Designing a minibinder for transcription factor CP2-like protein 1

The target is the Grh/CP2 DB domain of human transcription factor CP2-like protein 1.

Target sequence: RLPPLQYVLCAATSPAVKLHEETLTYLNQGQSYEIRLLENRKLGDFQDLNTKYVKSIIRVVFHDRRLQYTEHQQLEGWRWSRPGDRILDIDIPLSVGILDPRASPTQLNAVEFLWDPAKRASAFIQVHCISTEFTPRKHGGEKGVPFRVQIDTFKQNENGEYTEHLHSASCQIKVFKPKGADRKQKTDREKMEKRTAQEKEKYQPSYETTILTECSPWPDVAYQVNSAPSPSYNGSPN

Starting binder sequence: DDEVVLRLNIGKYDVVVFKDGNEYEIHIDDPEDPEAEYVFYVNSLEELIEFLKEFREEVALEEQ

All structures and binding outcomes here are computed predictions, not measurements.

1. Problem: Would you expect Glu25Gln/Glu54Ser to loosen the starting binder's hold on the target? Solution: No, the predicted hold is about the same. The edits remove negative charges from the binder's third strand and its helix. Neither design has a reliable placement on the target, so contacts cannot explain the result. The starting design stays.

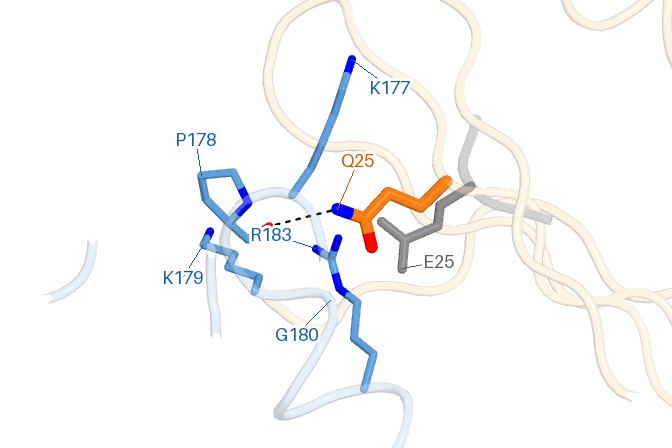
Glu25Gln with target Lys177 and Arg183, showing the old side chain in gray, the new in orange and target residues in blue. Each close-up shows one of several predicted models, with close polar atoms joined by dashes; the description keeps to bonds found in a majority of the models.

2. Problem: Is Glu35Ser/Tyr38Trp a gain, a loss or a wash? Solution: A slight gain in predicted binding, and both edits are kept. The binder now has a defined placement. Its Trp38, on the fourth strand, rests against target Lys143, while its loop residue Ser35 grazes target Leu24 and Lys174. A broad indole ring may suit lysine's hydrocarbon stem, but either edit could be responsible.

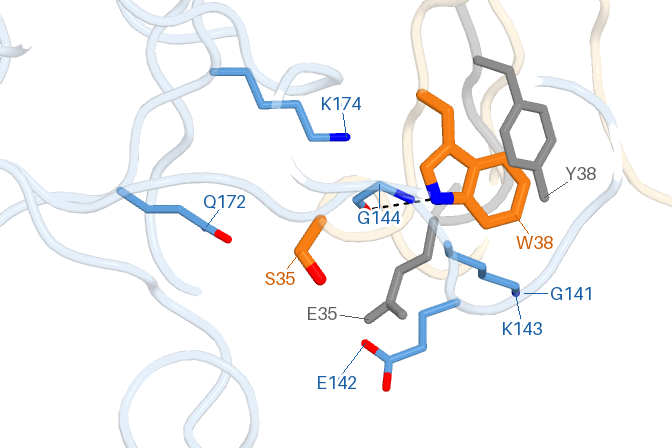
Glu35Ser/Tyr38Trp with target Glu142, Lys143 and Lys174.

3. Problem: Does Pro31Met/Phe40Tyr show enhanced predicted affinity over the best design so far? Solution: Yes, enhanced, and both edits carry forward. In a binder loop, Pro31 only brushes target Arg195, whereas Met31 hydrogen-bonds to it through the backbone. On the fourth strand, Tyr40 replaces a faint contact to target Lys138 with packing against Gly141 and Glu142. A freer backbone or a more polar ring may help, although binder Glu37 stops packing against target Lys174.

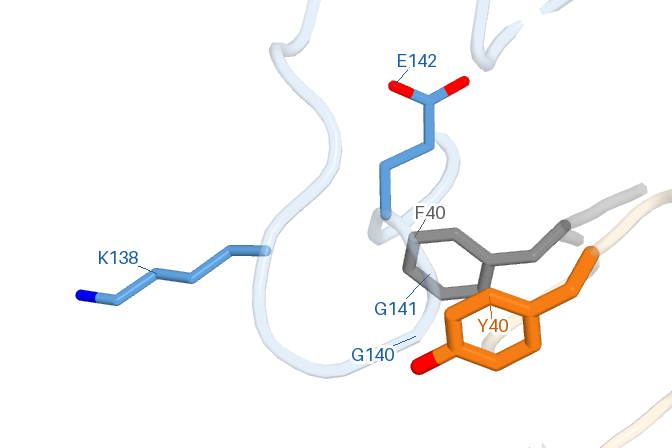
Phe40Tyr with target Lys138, Gly141 and Glu142.

4. Problem: Is predicted binding increased, decreased or unchanged by Asp14Glu/Glu37Asp? Solution: Essentially unchanged, so neither edit is kept. Binder position 14, on the second strand, still only skims target Lys191. On the fourth strand, the shorter Asp37 gives up packing against target Phe176 but forms salt bridges with Lys174 and Lys184. The binder shifts, and the gains and losses appear to cancel.

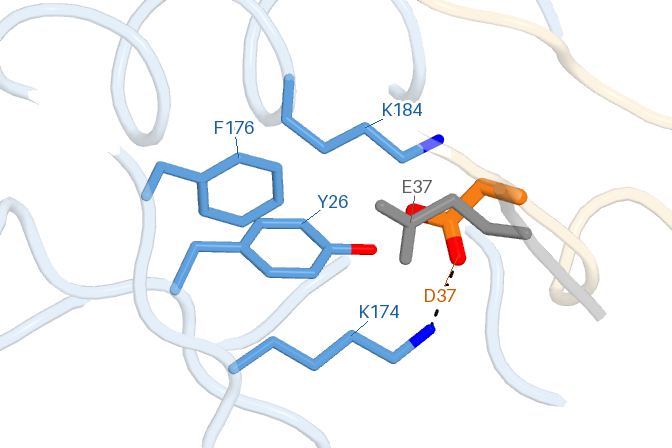
Glu37Asp with target Lys174, Phe176 and Lys184.

5. Problem: How should the Asp29Tyr/Glu37Gln mutant rank against the best design so far? Solution: Far below it in predicted binding, and it is discarded. Binder Asp29, on the third strand, pairs with target Lys184 and Lys191, and binder Glu37 lies against target Phe176 and Lys184. The mutant has no dependable placement. Removing two acids beside these lysines is a plausible cause, though their effects are not separated.

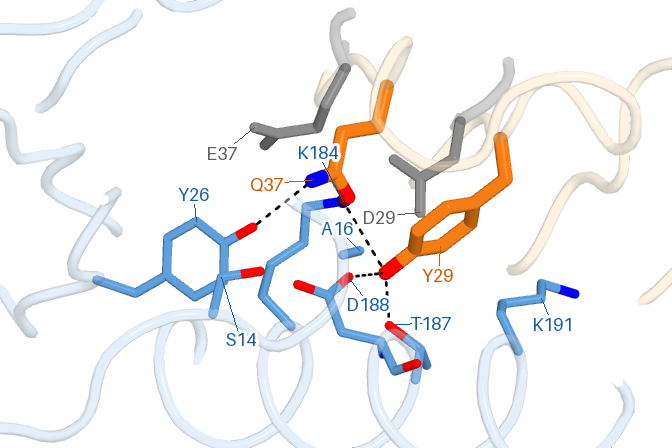
Asp29Tyr/Glu37Gln with target Lys184, Asp188 and Lys191.

6. Problem: Would you expect Asp1Glu/Tyr41Met to loosen the binder's hold? Solution: Yes, the predicted hold loosens greatly, and the edits are dropped. Beforehand, the binder's terminal Asp1 pairs with target Lys186, and its fourth-strand Tyr41 lies along target Lys177 and hydrogen-bonds to that residue's backbone. Afterward, the binding arrangement is uncertain. Glutamate preserves the charge, while methionine lacks both ring and hydroxyl, making Tyr41Met the likelier, unproven cause.

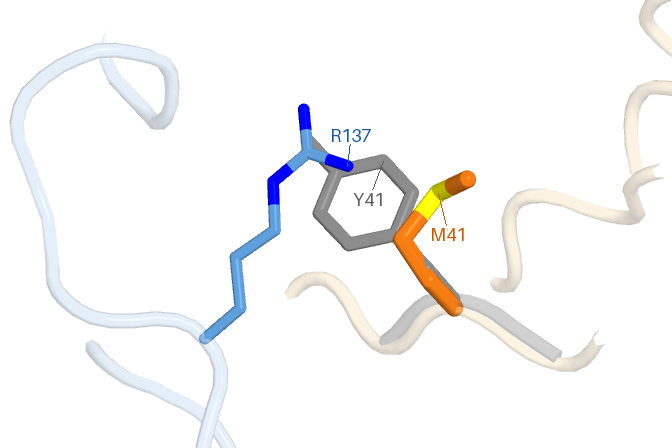
Tyr41Met with target Arg137, the old binder overlaid on the new placement.

7. Problem: Quick check on His27Met/Glu58Gln: gain, loss or wash? Solution: A predicted wash, so the edits are not kept. On the binder's third strand, His27 rests against target Arg183 and Lys184, whereas Met27 meets Phe176 and Lys184. Binder position 58, in the helix, stays in marginal contact with target His139. The binder shifts, apparently exchanging one set of contacts for a comparable one.

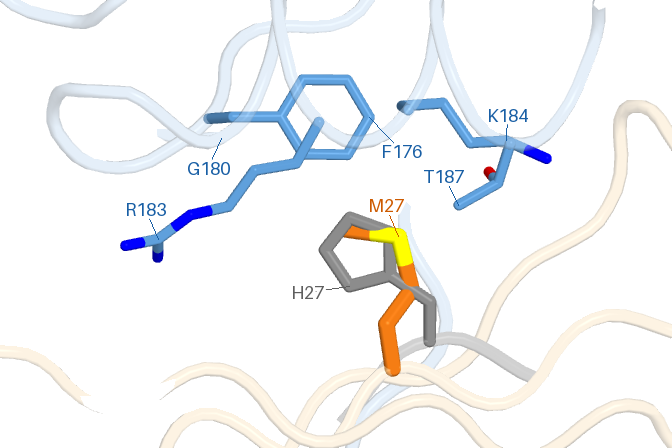
His27Met with target Phe176, Arg183 and Lys184.

8. Problem: Does Met31Tyr/Phe51Tyr improve predicted affinity over the best design so far? Solution: No, it is comparable, and the mutant is set aside. Binder Tyr31 keeps the backbone hydrogen bond to target Arg195 and adds packing there. In the binder's helix, Tyr51 hydrogen-bonds to the backbone of target Gly140, where phenylalanine has no lasting contact. The contacts do not explain why these additions bring no benefit.

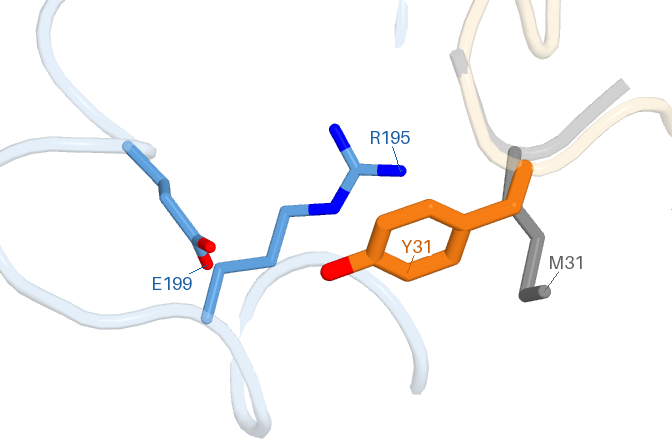
Met31Tyr with target Arg195 and Glu199.

9. Problem: Does His27Tyr/Glu58Leu leave predicted binding increased, decreased or unchanged? Solution: Sharply decreased, so both edits are dropped. Binder His27 sits against target Arg183 and Lys184, while binder Glu58 hardly reaches target His139. The mutant cannot be placed reliably. Since methionine is tolerated at 27, tyrosine may be too bulky and rigid there, although the hydrophobic leucine could also contribute.

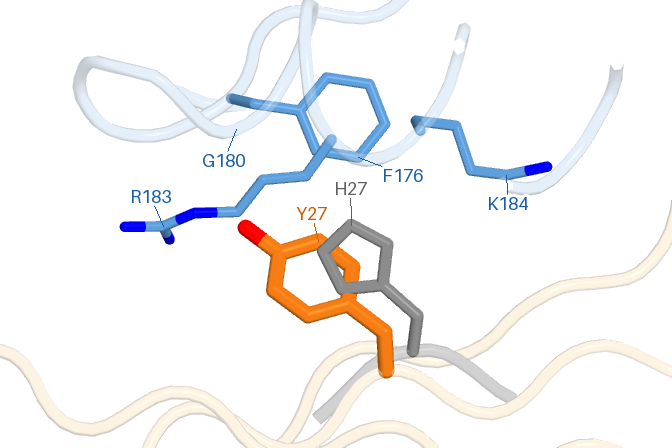
His27Tyr with target Phe176, Gly180, Arg183 and Lys184.

10. Problem: Where should Asp1Ser/Glu37Trp rank against the best design so far? Solution: About level in predicted binding, and it is not adopted. Binder Ser1 replaces the salt bridge to target Lys186 with a hydrogen bond and packing. Binder Trp37 keeps target Phe176 and Lys184 as neighbors and adds Tyr26 and Lys174. However, the binder moves and loses its hydrogen bond to target Arg195, perhaps offsetting the wider contact.

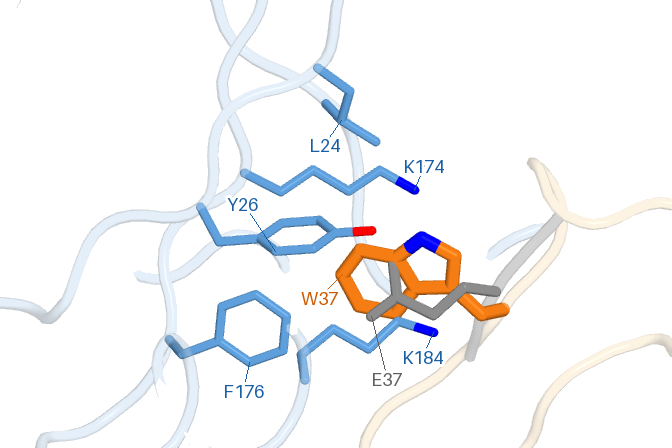
Glu37Trp with target Tyr26, Lys174, Phe176 and Lys184.

11. Problem: Would you expect Asp29Ser/Glu37His to weaken the binder's grip? Solution: Yes, the modelled grip is far weaker, and the mutant is discarded. Serine cannot reproduce binder Asp29's salt bridges to target Lys184 and Lys191, and no clear placement remains. Because binder position 37 tolerates uncharged tryptophan, losing the acid at 29 is the more likely explanation.

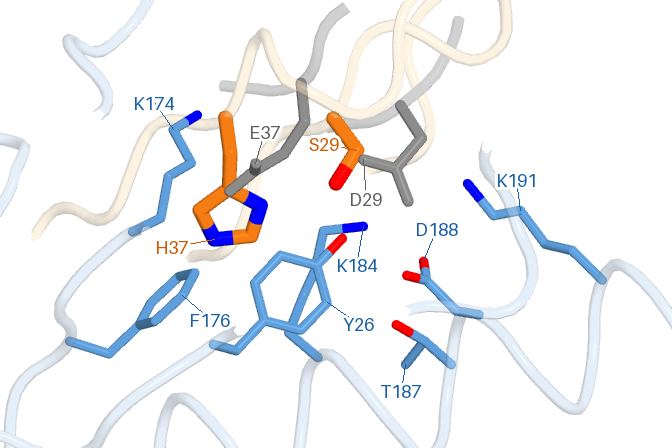
Asp29Ser/Glu37His with target Phe176, Lys184 and Lys191.

12. Problem: Is Glu25Gln/His27Gln a gain, a loss or a wash? Solution: A loss in predicted binding, so neither edit stays. Binder Glu25's salt bridge to target Arg183 becomes a hydrogen bond from neutral Gln25. Binder Gln27 stays against target Lys184 and hydrogen-bonds to Thr187, but no longer packs against Arg183. The binder also shifts. Both edits reduce engagement of that arginine, which may account for the decline.

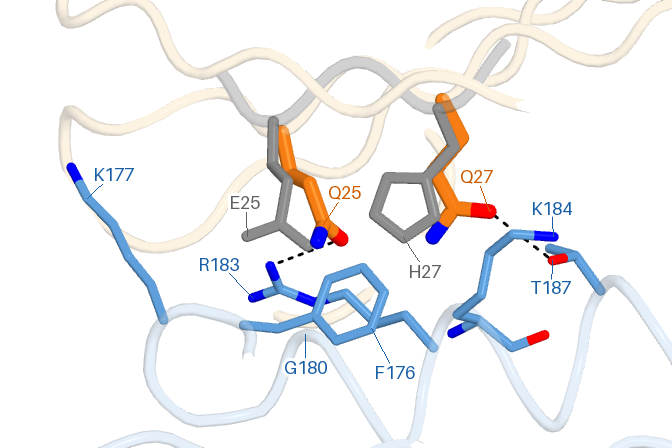
Glu25Gln/His27Gln with target Arg183, Lys184 and Thr187.

13. Problem: Does Pro34Leu/Val39Phe show enhanced predicted affinity over the best design so far? Solution: Yes, greatly enhanced, and both edits carry forward. In the binder's loop, Pro34 contacts target Ala16 and Tyr203, whereas Leu34 nestles among Lys191, Met192, Arg195 and Tyr203, with a backbone hydrogen bond to the last. On the fourth strand, Val39 meets only target Phe176. Phe39 also reaches target Ser131, Thr132, Gly144 and Lys174, and bonds backbone to backbone with Gly144. Larger hydrophobic side chains seem to fill these sites better, but neither edit can take sole credit.

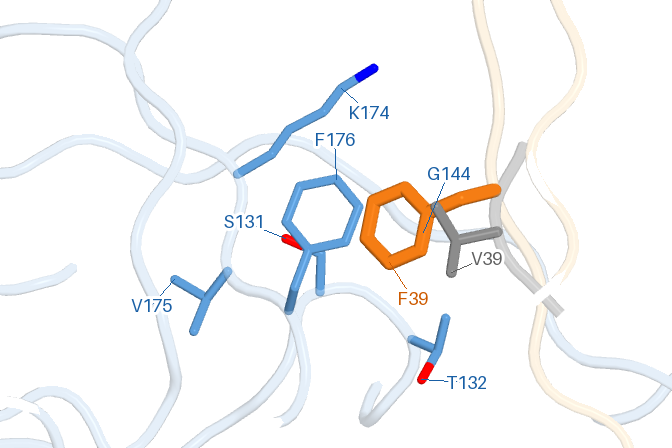
Val39Phe with target Ser131, Thr132, Gly144, Lys174 and Phe176.

14. Problem: Is predicted binding increased, decreased or unchanged by His27Gln/Glu54Ala? Solution: About unchanged, and the edits are not kept. Binder Gln27 again trades packing against target Arg183 for a hydrogen bond to Thr187. In the binder's helix, Ala54 contacts target His139 as glutamate does. This tolerance suggests that Glu25Gln drives the loss in mutant 12, although the surrounding design differs.

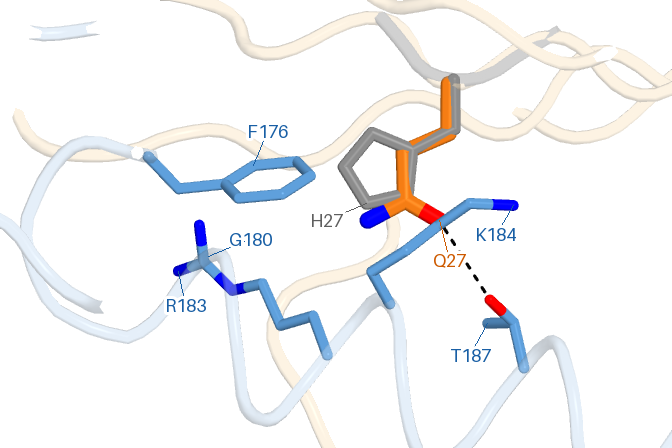
His27Gln with target Arg183, Lys184 and Thr187.

15. Problem: How should Phe39Gln/Glu58Ser rank against the best design so far? Solution: Roughly level in predicted binding, so it is set aside. Binder Gln39 packs less widely but retains target Thr132 and Phe176 and hydrogen-bonds to the backbone of Val175. Binder position 58 remains peripheral. A polar contact may compensate for the ring, which suggests that phenylalanine is not essential here.

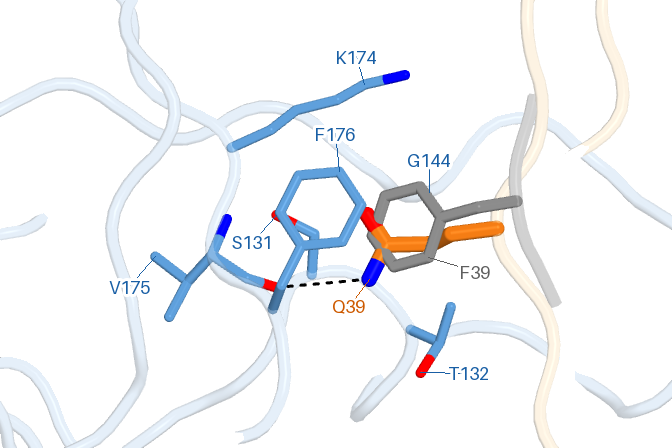
Phe39Gln with target Thr132, Val175 and Phe176.

16. Problem: Would you expect Met31Glu/Glu54Ala to loosen the binder's hold? Solution: No, the predicted hold is much the same, and neither edit is adopted. Binder Glu31 keeps the backbone hydrogen bond to target Arg195 and adds a salt bridge, but gives up packing against Lys191. Binder Ala54 still meets target His139. Meanwhile, binder Asp29 loses its pairing with target Lys184, so the changes may balance.

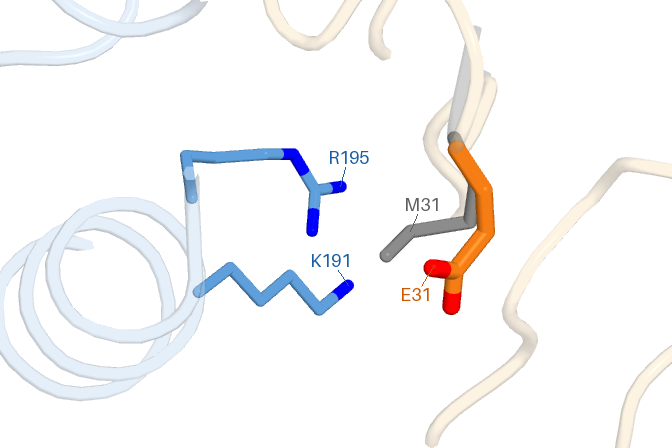
Met31Glu with target Lys191 and Arg195.

17. Problem: Quick check on Asp1Glu/Asp29Glu: gain, loss or wash? Solution: A predicted loss, and the edits are dropped. Binder position 1 goes from no lasting contact to grazing target Lys186. Like aspartate, binder Glu29 pairs with target Lys184 and Lys191 and lies near the like-charged Asp188. These contacts do not explain the decline. The longer side chain at 29 may fit less comfortably, but Asp1Glu, also present in mutant 6, cannot be excluded.

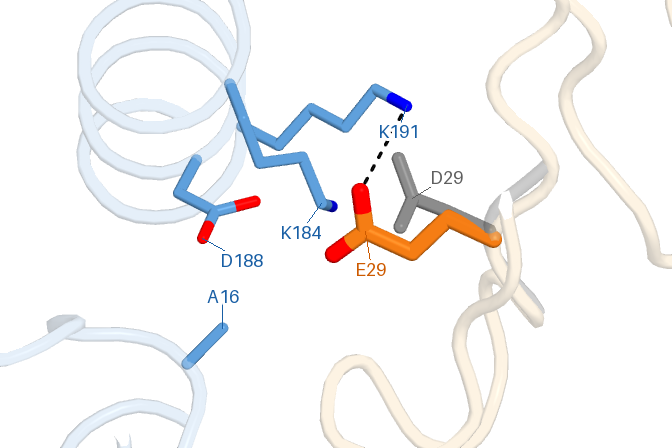
Asp29Glu with target Lys184, Asp188 and Lys191.

The best design overall is mutant 13, which carries Pro31Met/Pro34Leu/Glu35Ser/Tyr38Trp/Val39Phe/Phe40Tyr. It is predicted to bind far better than the start, with a confidently modelled interface.

Final binder sequence: DDEVVLRLNIGKYDVVVFKDGNEYEIHIDDMEDLSAEWFYYVNSLEELIEFLKEFREEVALEEQ

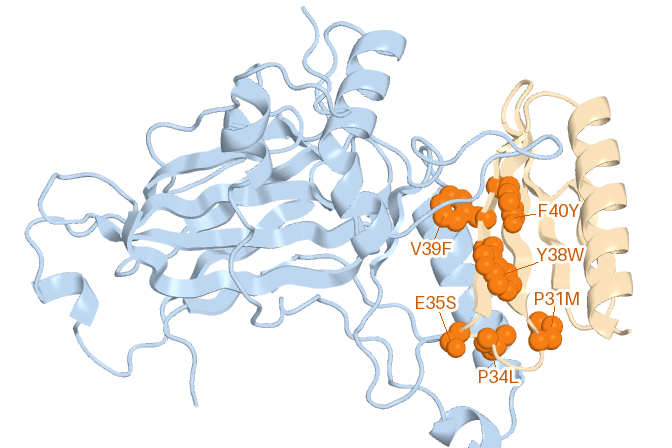
The final complex, with the target pale blue, the binder pale orange and side chains that differ from the start as orange spheres.

The predictions favor a binder that presents acids to this target's lysines and arginines. The best-supported are binder Asp29, facing target Lys184 and Lys191, and binder Glu25, facing target Arg183. Binder Glu37 pairs with target Lys174 and Lys184, though aspartate and tryptophan are tolerated in an earlier design.

They also favor close packing from the binder's loop and fourth strand: hydrophobic Leu34 beside target Met192 and Tyr203, phenylalanine or glutamine at 39 against target Phe176, and aromatic Trp38, Tyr40 and Tyr41 along target Glu142, Lys143 and Lys177. Binder position 31 reaches target Arg195 through its backbone and accepts methionine, tyrosine or glutamate, while position 27 accepts histidine, methionine or glutamine.

The predictions argue against replacing binder Asp29, even with glutamate, neutralizing Glu25, removing Tyr41 or putting tyrosine at 27. Because every mutant combines two edits, each of these preferences remains an inference.